A phenylalanine on a surface loop was the landmark of this site, with a second phenylalanine and a tyrosine nearby and an arginine off to one side. They belonged to our target, a membrane protein from Pandoraea, possibly just one domain of it.

Here is the target sequence: MEPECEKYVNPTPVAAATSAPVKRITLDASLLFGFNQFALSDLRPEGRAKLDSIAASLGDNVAHGERIKVAGYTDRIGSQAYNQQLSLHRAQTVRDYFASRGIDAHRIDAVGMGSANPVSSECPDGRSTAAVQCLAVDRRVTIETVPVVASQPH

And here is the starting design, an 87-residue minibinder: MKEKKVKKLAKEIKKKAKKEPELKSSGMKDLLQHVQKIIDKIDSGEEPVTKDDVNDVDYQLERLELLGQVEVPELFKDMKKLIKALQ

Co-folded model of the target and the binder:
């Protein structure tokens, strides 16, 4: 079957080989931590339970050579430098928790995204209680699998 | 006189922070760390204390107090005084 393909639309040659389903999980920061909290000892019990469930689901991905990316996010309140550090520390705590649950830490990349990629919209300016509540969805941690891309040594 | 008040408060905060046992919550530890960075700038004079420095700590103080997460109240009170003096 090549008549239209002989106009030589030889498109992406192995779309299926270049992609596998990506697991992507988003957790509200408030499930995991209190205000400005980021330490392993600060993880809330319900947050730990959710992370345990996620860790169990990721075992096969890591066994098949996949990597895990943990990204922390803040809302826009605060300086860029402050938000970068908070988001990074939170991502690192989640990585460390997964390691304590048996996931190879060398397979986990933790990154802080600061206030990048906001999800909220139409929130009040400033830092009033209403603004802080509206911005809650921006305060999150994402966990995603990074598929193994077949590349040929051979 | 504002500079003298600020330097006096910085000395008191450093003194109390040295005396106090380890803070328990990461929120209070983070607050103290950021306040200490401000104090280091005051002491060295090599970098100015910025509006972002002050506003970030001001927000942390406000939220920790509203959420009832204050530790070592006399240290916390001095940190509030320092930030107010810098505004």
């Amino acid at each position: 079957m090549e008549p239209e393909c002989e106009k030589y639309v030889n498109p992406t040659p192995v779309a299926a080989a270049t992609s596998a389903p990506v697991k992507r999980i988003t957790l509200d920061a408030s499930l995991l931590f209190g205000f400005n909290q980021f330490a392993l000892s600060d993880l809330r019990p319900e947050g730990r339970a959710k992370l345990d469930s996620i860790a169990a689901s990721l075992g096969d991905n890591v066994a098949h050579g996949e990597r895990i990316k943990v990204a922390g996010y803040t809302d826009r309140i605060g300086s860029q430098a402050y938000n970068q550090q908070l988001s990074l520390h939170r991502a690192q705590t989640v990585r460390d928790y997964f390691a304590s649950r048996g996931i190879d830490a060398h397979r986990i990349d933790a990154v802080g995204m600061g206030s990048a990629n906001p999800v909220s919209s139409e929130c009040p300016d400033g830092r009033s209680t209403a603004a802080v509540q509206c911005l809650a969805v921006d305060r999150r941690v994402t966990i995603e699998t990074v598929p193994v891309v077949a590349s040929q040594p051979h | 006189m504002k500079e003298k008040k600020v330097k006096k408060l910085a000395k008191e905060i450093k003194k109390k922070a040295k005396k106090e046992p380890e803070l328990k919550s990461s929120g209070m530890k983070d607050l103290l760390q950021h306040v200490q960075k401000i104090i280091d700038k005051i002491d060295s004079g090599e970098e100015p204390v910025t509006k972002d420095d002050v506003n970030d700590v001001d927000y942390q103080l406000e939220r920790l107090e509203l959420l009832g997460q204050v530790e070592v109240p006399e240290l916390f009170k001095d940190m509030k005084k320092l930030i107010k003096a810098l505004q």

The binder met the target with its second and third helices. Swaps were tried in turn on the best design so far, which I'll call the working design. Nothing was measured in a lab: every structure and every outcome came from computational prediction.

## Round 1: Ser25Lys

We began in a binder loop, where Ser25 only grazed the target's Gln37. The predicted interaction suffered with Ser25Lys. The variant could not be placed on the target with confidence, so there were no new contacts to read. A long, charged side chain may have fitted poorly here, but so faint a starting contact explained little.

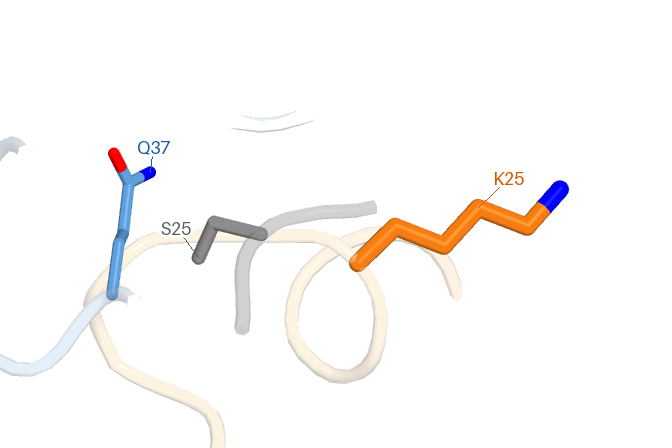
Ser25Lys beside the target's Gln37, with the old side chain in gray, the new one in orange and target residues in blue. Here and below, any dashes link polar atoms that lie close in one sampled model; only those that persist from model to model count as bonds in the text.

## Round 2: Asp56Ser

Asp56, on the binder's third helix, hydrogen-bonded to both the backbone and side chain of the target's Ser79, and packed against Ser79 and Tyr82. The bottom line on Asp56Ser was poorer predicted binding. No reliable pose emerged. Serine is shorter and uncharged, and probably could not replace a carboxylate holding two partners at once.

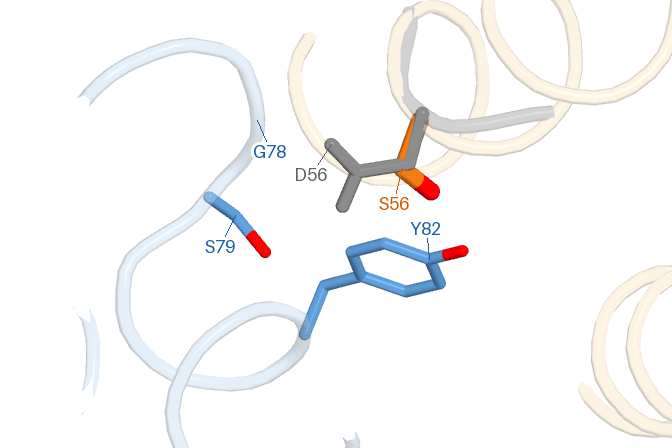
Asp56Ser, with the variant laid onto the earlier design's pose, near the target's Gly78, Ser79 and Tyr82.

## Round 3: Asp58Asn

On the same helix, Asp58 formed a salt bridge with the target's Arg127. The computed verdict on Asp58Asn was that it destabilized binding. Again, the pose was uncertain. Asparagine keeps roughly the shape of aspartate but drops the charge, which suggested that the attraction to arginine mattered.

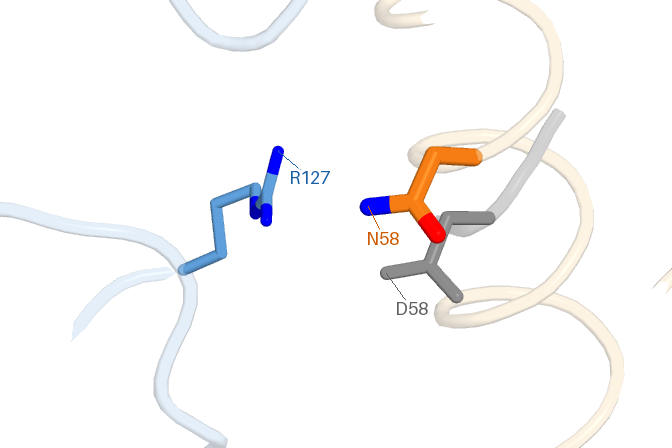
Asp58Asn and the target's Arg127.

## Round 4: Ser26Gln

Over on the binder's second helix, Ser26 lay against the target's Phe38 and hydrogen-bonded to its backbone and to Asp42. Set against the working design, Ser26Gln was predicted to be a weaker binder. It gave no trustworthy arrangement to inspect. Glutamine can hydrogen-bond too, but was probably too long for a spot so close to the target's backbone.

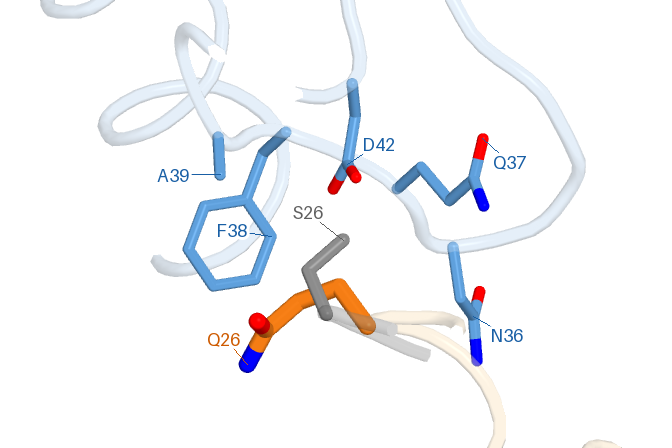
Ser26Gln beside the target's Phe38, Ala39 and Asp42.

## Round 5: Asn55Ile

Asn55, on the binder's third helix, made only glancing contact with the target's Arg127. When Asn55Ile was evaluated, it was expected to bind more weakly. Its placement was unresolved, and the contacts offered no clear cause. The starting design remained our working design.

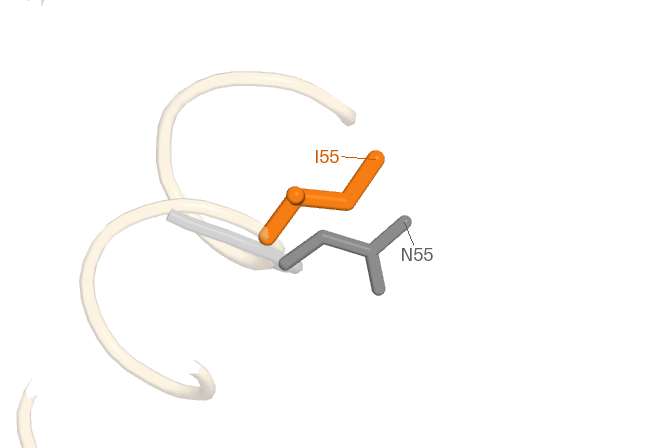
Asn55Ile, with no target residue close enough to be drawn.

## Round 6: Asp30Phe

Asp30, on the binder's second helix, rested against the target's Phe38 and hydrogen-bonded to Tyr82. The predicted interaction benefited greatly from Asp30Phe. The new ring packed against the target's Asn36, Phe38, Tyr82, Gln85 and Leu86. Nearby, the binder's Ser26 gained packing and a hydrogen bond with Ala39, plus a bond from its own backbone to Asp42.

Why might giving up a hydrogen bond pay? Aspartate is costly to strip of water, and this patch was largely aromatic and hydrophobic. Phenylalanine could cover it, and apparently helped seat the helix. This variant became the working design.

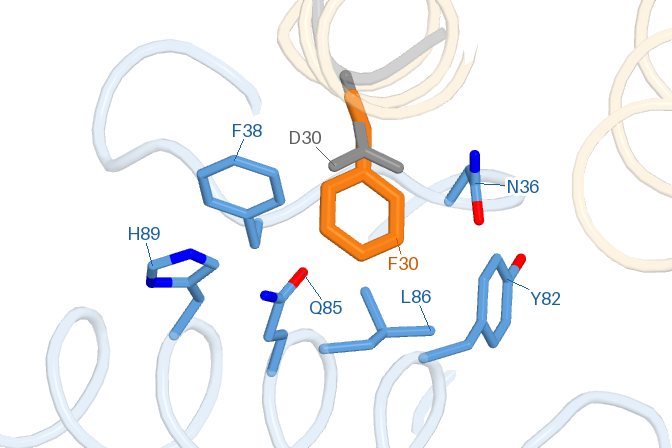
Asp30Phe among the target's Asn36, Phe38, Tyr82, Gln85, Leu86 and His89.

## Round 7: Tyr59Gln

Back on the third helix, the binder's Tyr59 packed against the target's Phe35, Ile77 and Arg127. For Tyr59Gln, the prediction came down to poorer binding. Glutamine still touched Ile77 and Arg127 and added a hydrogen bond to Tyr82, but lost Phe35. The new bond presumably could not repay the loss of a broad aromatic surface.

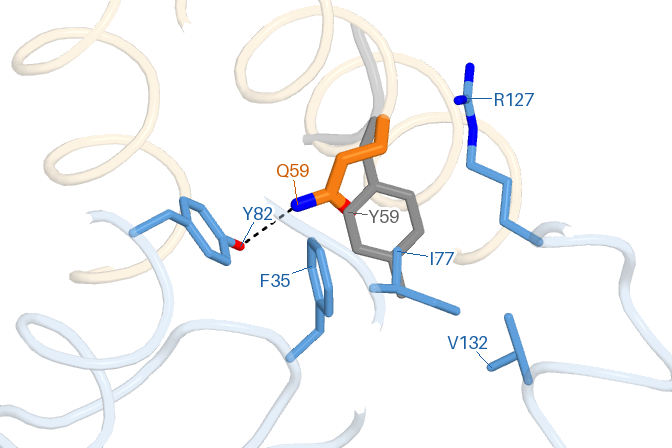
Tyr59Gln with the target's Phe35, Ile77, Tyr82 and Arg127.

## Round 8: Leu66Met

Late in the binder's third helix, Leu66 just brushed the target's Thr129. The modelled verdict on Leu66Met was neutral for binding. Methionine brushed Thr129 just as lightly, so the position seemed too peripheral to matter much. We kept leucine.

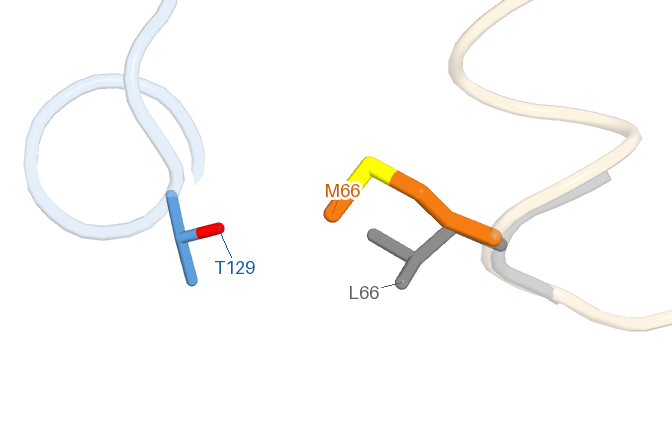
Leu66Met near the target's Thr129.

## Round 9: Leu66Pro

The next swap put proline in place of that same Leu66, at the fringe of the target's Thr129. Compared with the working design, Leu66Pro was predicted to be an equivalent binder. Proline made no lasting target contact. The binder's Leu67 lost its packing on Phe35, while the backbone of its Gly27 gained a hydrogen bond to Asn36. Proline usually disrupts helices, but was perhaps tolerable this near the end of one. Leucine stayed.

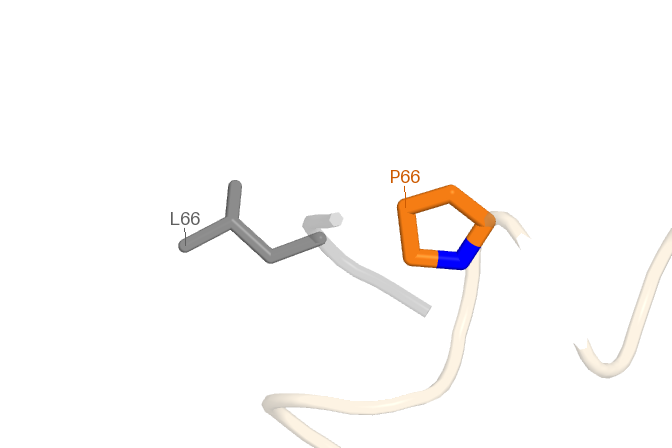
Leu66Pro, with the old binder laid onto the new pose and no target residue close enough to be drawn.

## Round 10: Leu64Met

Leu64, also on the binder's third helix, packed against the target's Phe35. On evaluation, Leu64Met was expected to bind more strongly. Methionine kept that contact, and two hydrogen bonds appeared: from the binder's Gly27 backbone to the target's Asn36, and from its Gln69 to the backbone of Phe35. Meanwhile, the binder's Phe30 lost touch with Asn36.

A hydrophobic side chain with more reach may have let this target loop settle better, although the direct contacts did not show how. The working design now carried Asp30Phe/Leu64Met.

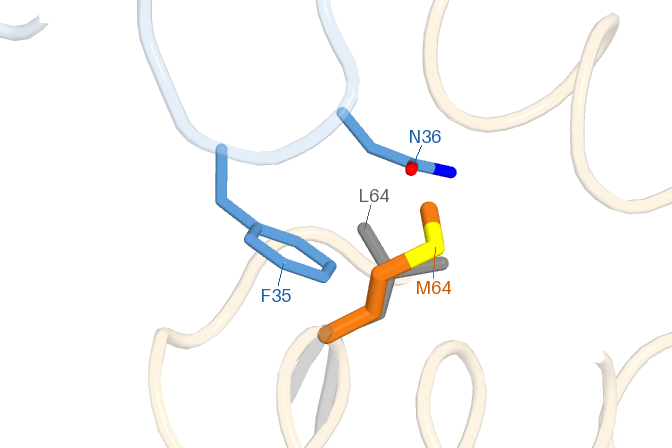
Leu64Met beside the target's Phe35 and Asn36.

## Round 11: Ser26Pro

By now, the binder's Ser26 packed against the target's Phe38 and Ala39, hydrogen-bonded to both their backbones, and held Asp42 through its side chain and backbone. The modelled interaction suffered badly with Ser26Pro. Proline touched Ala39 and Asp42 but made none of those bonds. The binder also lost Gly27's bond to Asn36, Gln33's bond to Gln85 and Arg63's packing on Val132, though Phe30 regained Asn36. With neither a hydroxyl nor a backbone NH, proline had nothing to donate, which likely explained the size of the loss.

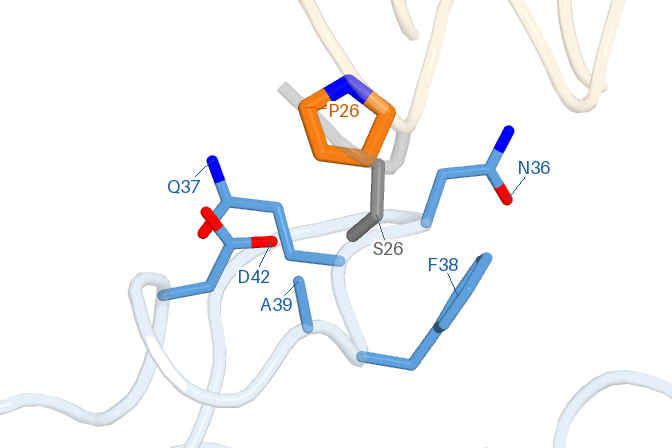
Ser26Pro against the target's Phe38, Ala39 and Asp42.

## Round 12: Glu3Asn

Glu3, on the binder's first helix, had no persistent contact with the target. The upshot of Glu3Asn was that predicted binding was unaffected. Asparagine made no contact either, as we might expect away from the interface, and the swap was not kept.

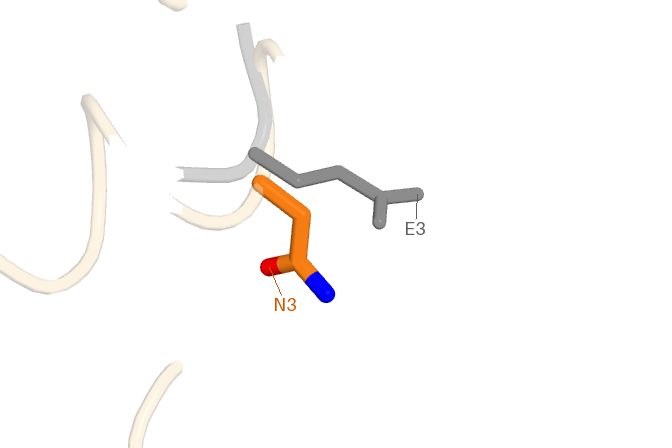
Glu3Asn, with no target residue within drawing range.

## Round 13: Glu46Lys

Glu46 sat in a binder loop, with no regular partner on the target. Glu46Lys was computed to be neutral for binding. Lysine found no partner either, so even a charge reversal seemed to go unnoticed here. The working design stood.

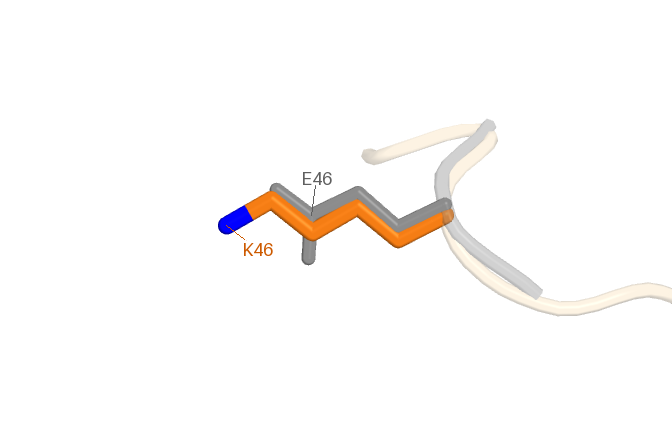
Glu46Lys, with no target residue near enough to show.

## Round 14: Phe30Tyr

In the working design, the binder's Phe30 nestled against the target's Phe38, Tyr82, Gln85, Leu86 and His89. Next to that design, Phe30Tyr was predicted to be an equally good binder. Tyrosine lost His89, kept the other four, and hydrogen-bonded to the backbones of Tyr82 and Leu86. The shared ring probably did the work, with the new bonds roughly offsetting the cost of burying a hydroxyl. Phenylalanine was retained.

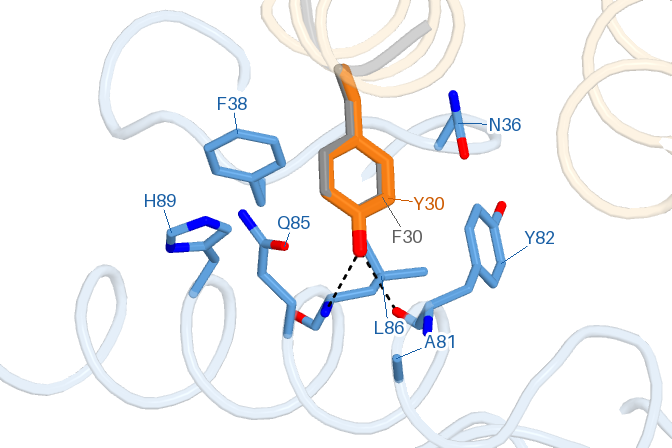
Phe30Tyr among the target's Phe38, Tyr82, Gln85, Leu86 and His89.

## Round 15: Ser26Thr

We returned to the binder's Ser26 and its hydrogen bonds with the target's Phe38, Ala39 and Asp42. Once evaluated, Ser26Thr was expected to bind more weakly than the working design. Threonine preserved most contacts, but its backbone no longer bonded to Asp42. The binder's Gln33 and Gln69 also lost their bonds to Gln85 and Phe35. Even one extra methyl group may have crowded this spot, which would fit the earlier result with glutamine.

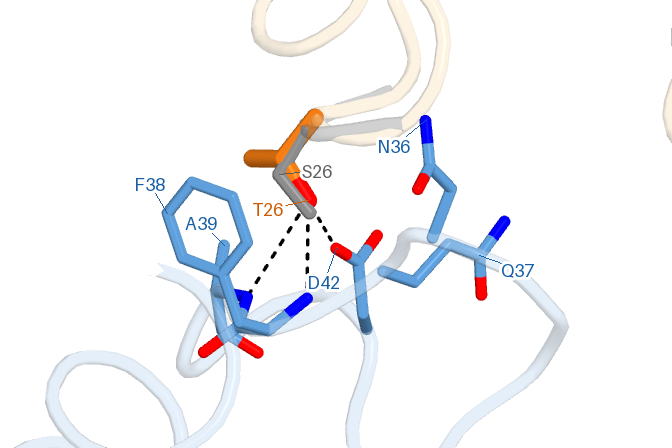
Ser26Thr beside the target's Phe38, Ala39 and Asp42.

## Round 16: Met64Phe

The binder's Met64 lay against the target's Phe35. With Met64Phe, the predicted interaction was essentially unaffected. The ring packed on both Phe35 and Asn36, while the binder's Gln33 and Gln69 again lost their hydrogen bonds. Either the added packing compensated, or those bonds counted for little. Like methionine, phenylalanine reaches farther than leucine, which may be what suited this position. Methionine remained.

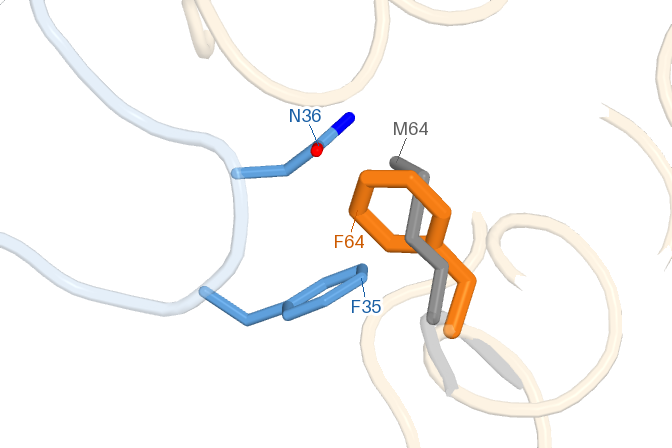
Met64Phe with the target's Phe35 and Asn36.

## Round 17: Arg63Asn

One position earlier, the binder's Arg63 packed against the target's Phe35 and Val132. The bottom line on Arg63Asn was much poorer predicted binding. Asparagine kept Phe35 but lost Val132, and the binder's Gln69 lost its bond to the Phe35 backbone. Arginine had made no salt bridge, so its value probably lay in a long side chain spanning two hydrophobic residues.

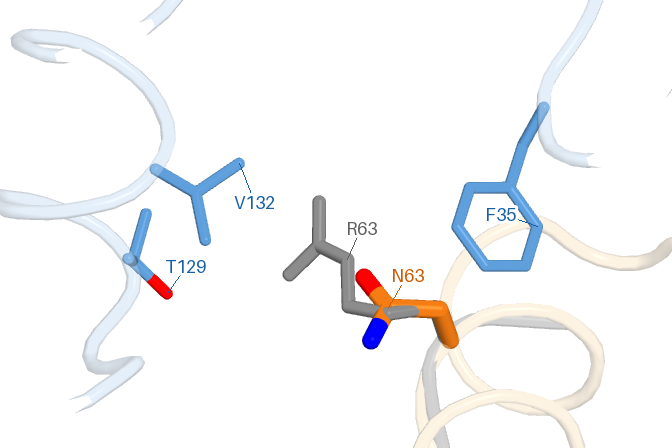
Arg63Asn near the target's Phe35, Thr129 and Val132.

## Round 18: Asp56Ser

This swap from round 2 was tried on the current working design, where Asp56 still hydrogen-bonded twice to the target's Ser79 and packed against Ser79 and Tyr82. The computed verdict was that Asp56Ser strongly destabilized binding. This time we could see serine only skimming Gly78, Ser79 and Tyr82, with both bonds gone. The binder's His34 took over from Gln33 in bonding to Gln85. Serine appeared too short to anchor the helix, even with better packing elsewhere.

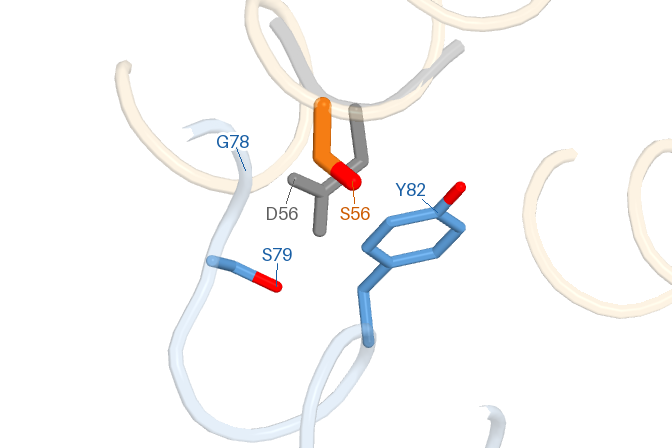
Asp56Ser near the target's Gly78, Ser79 and Tyr82.

## What the predictions favored

The best design overall was Asp30Phe/Leu64Met, which had a confidently modelled interface and was predicted to bind far better than the start.

Here is its sequence: MKEKKVKKLAKEIKKKAKKEPELKSSGMKFLLQHVQKIIDKIDSGEEPVTKDDVNDVDYQLERMELLGQVEVPELFKDMKKLIKALQ

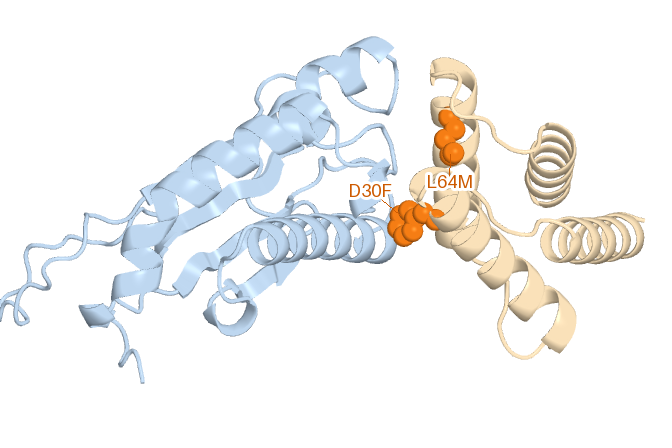
The final complex, with the target in pale blue, the binder in pale orange and the side chains that differ from the start as orange spheres.

So what did this target want? The predictions favored an aromatic ring at binder position 30, phenylalanine or tyrosine, over the target's Phe38, Tyr82 and Leu86. Around the target's Phe35, they favored generous packing: tyrosine at binder position 59, a long arginine at 63, and methionine or phenylalanine at 64.

They also favored precise polar contacts: serine at binder position 26 for the target's Asp42 and neighboring loop backbone, aspartate at 56 for Ser79, and a negative charge at 58 for Arg127. The binder's Glu62 also paired with that arginine, but was never tested. Binder positions 3, 46 and 66 tolerated the swaps tried, whereas lysine at 25 and isoleucine at 55 were disfavored for unclear reasons.

Above all, the predictions argued against crowding position 26 or removing its hydrogen-bond donors, shortening 56 or 63, neutralizing 58, and trading aromatic packing at 30 or 59 for a polar side chain with a single hydrogen bond.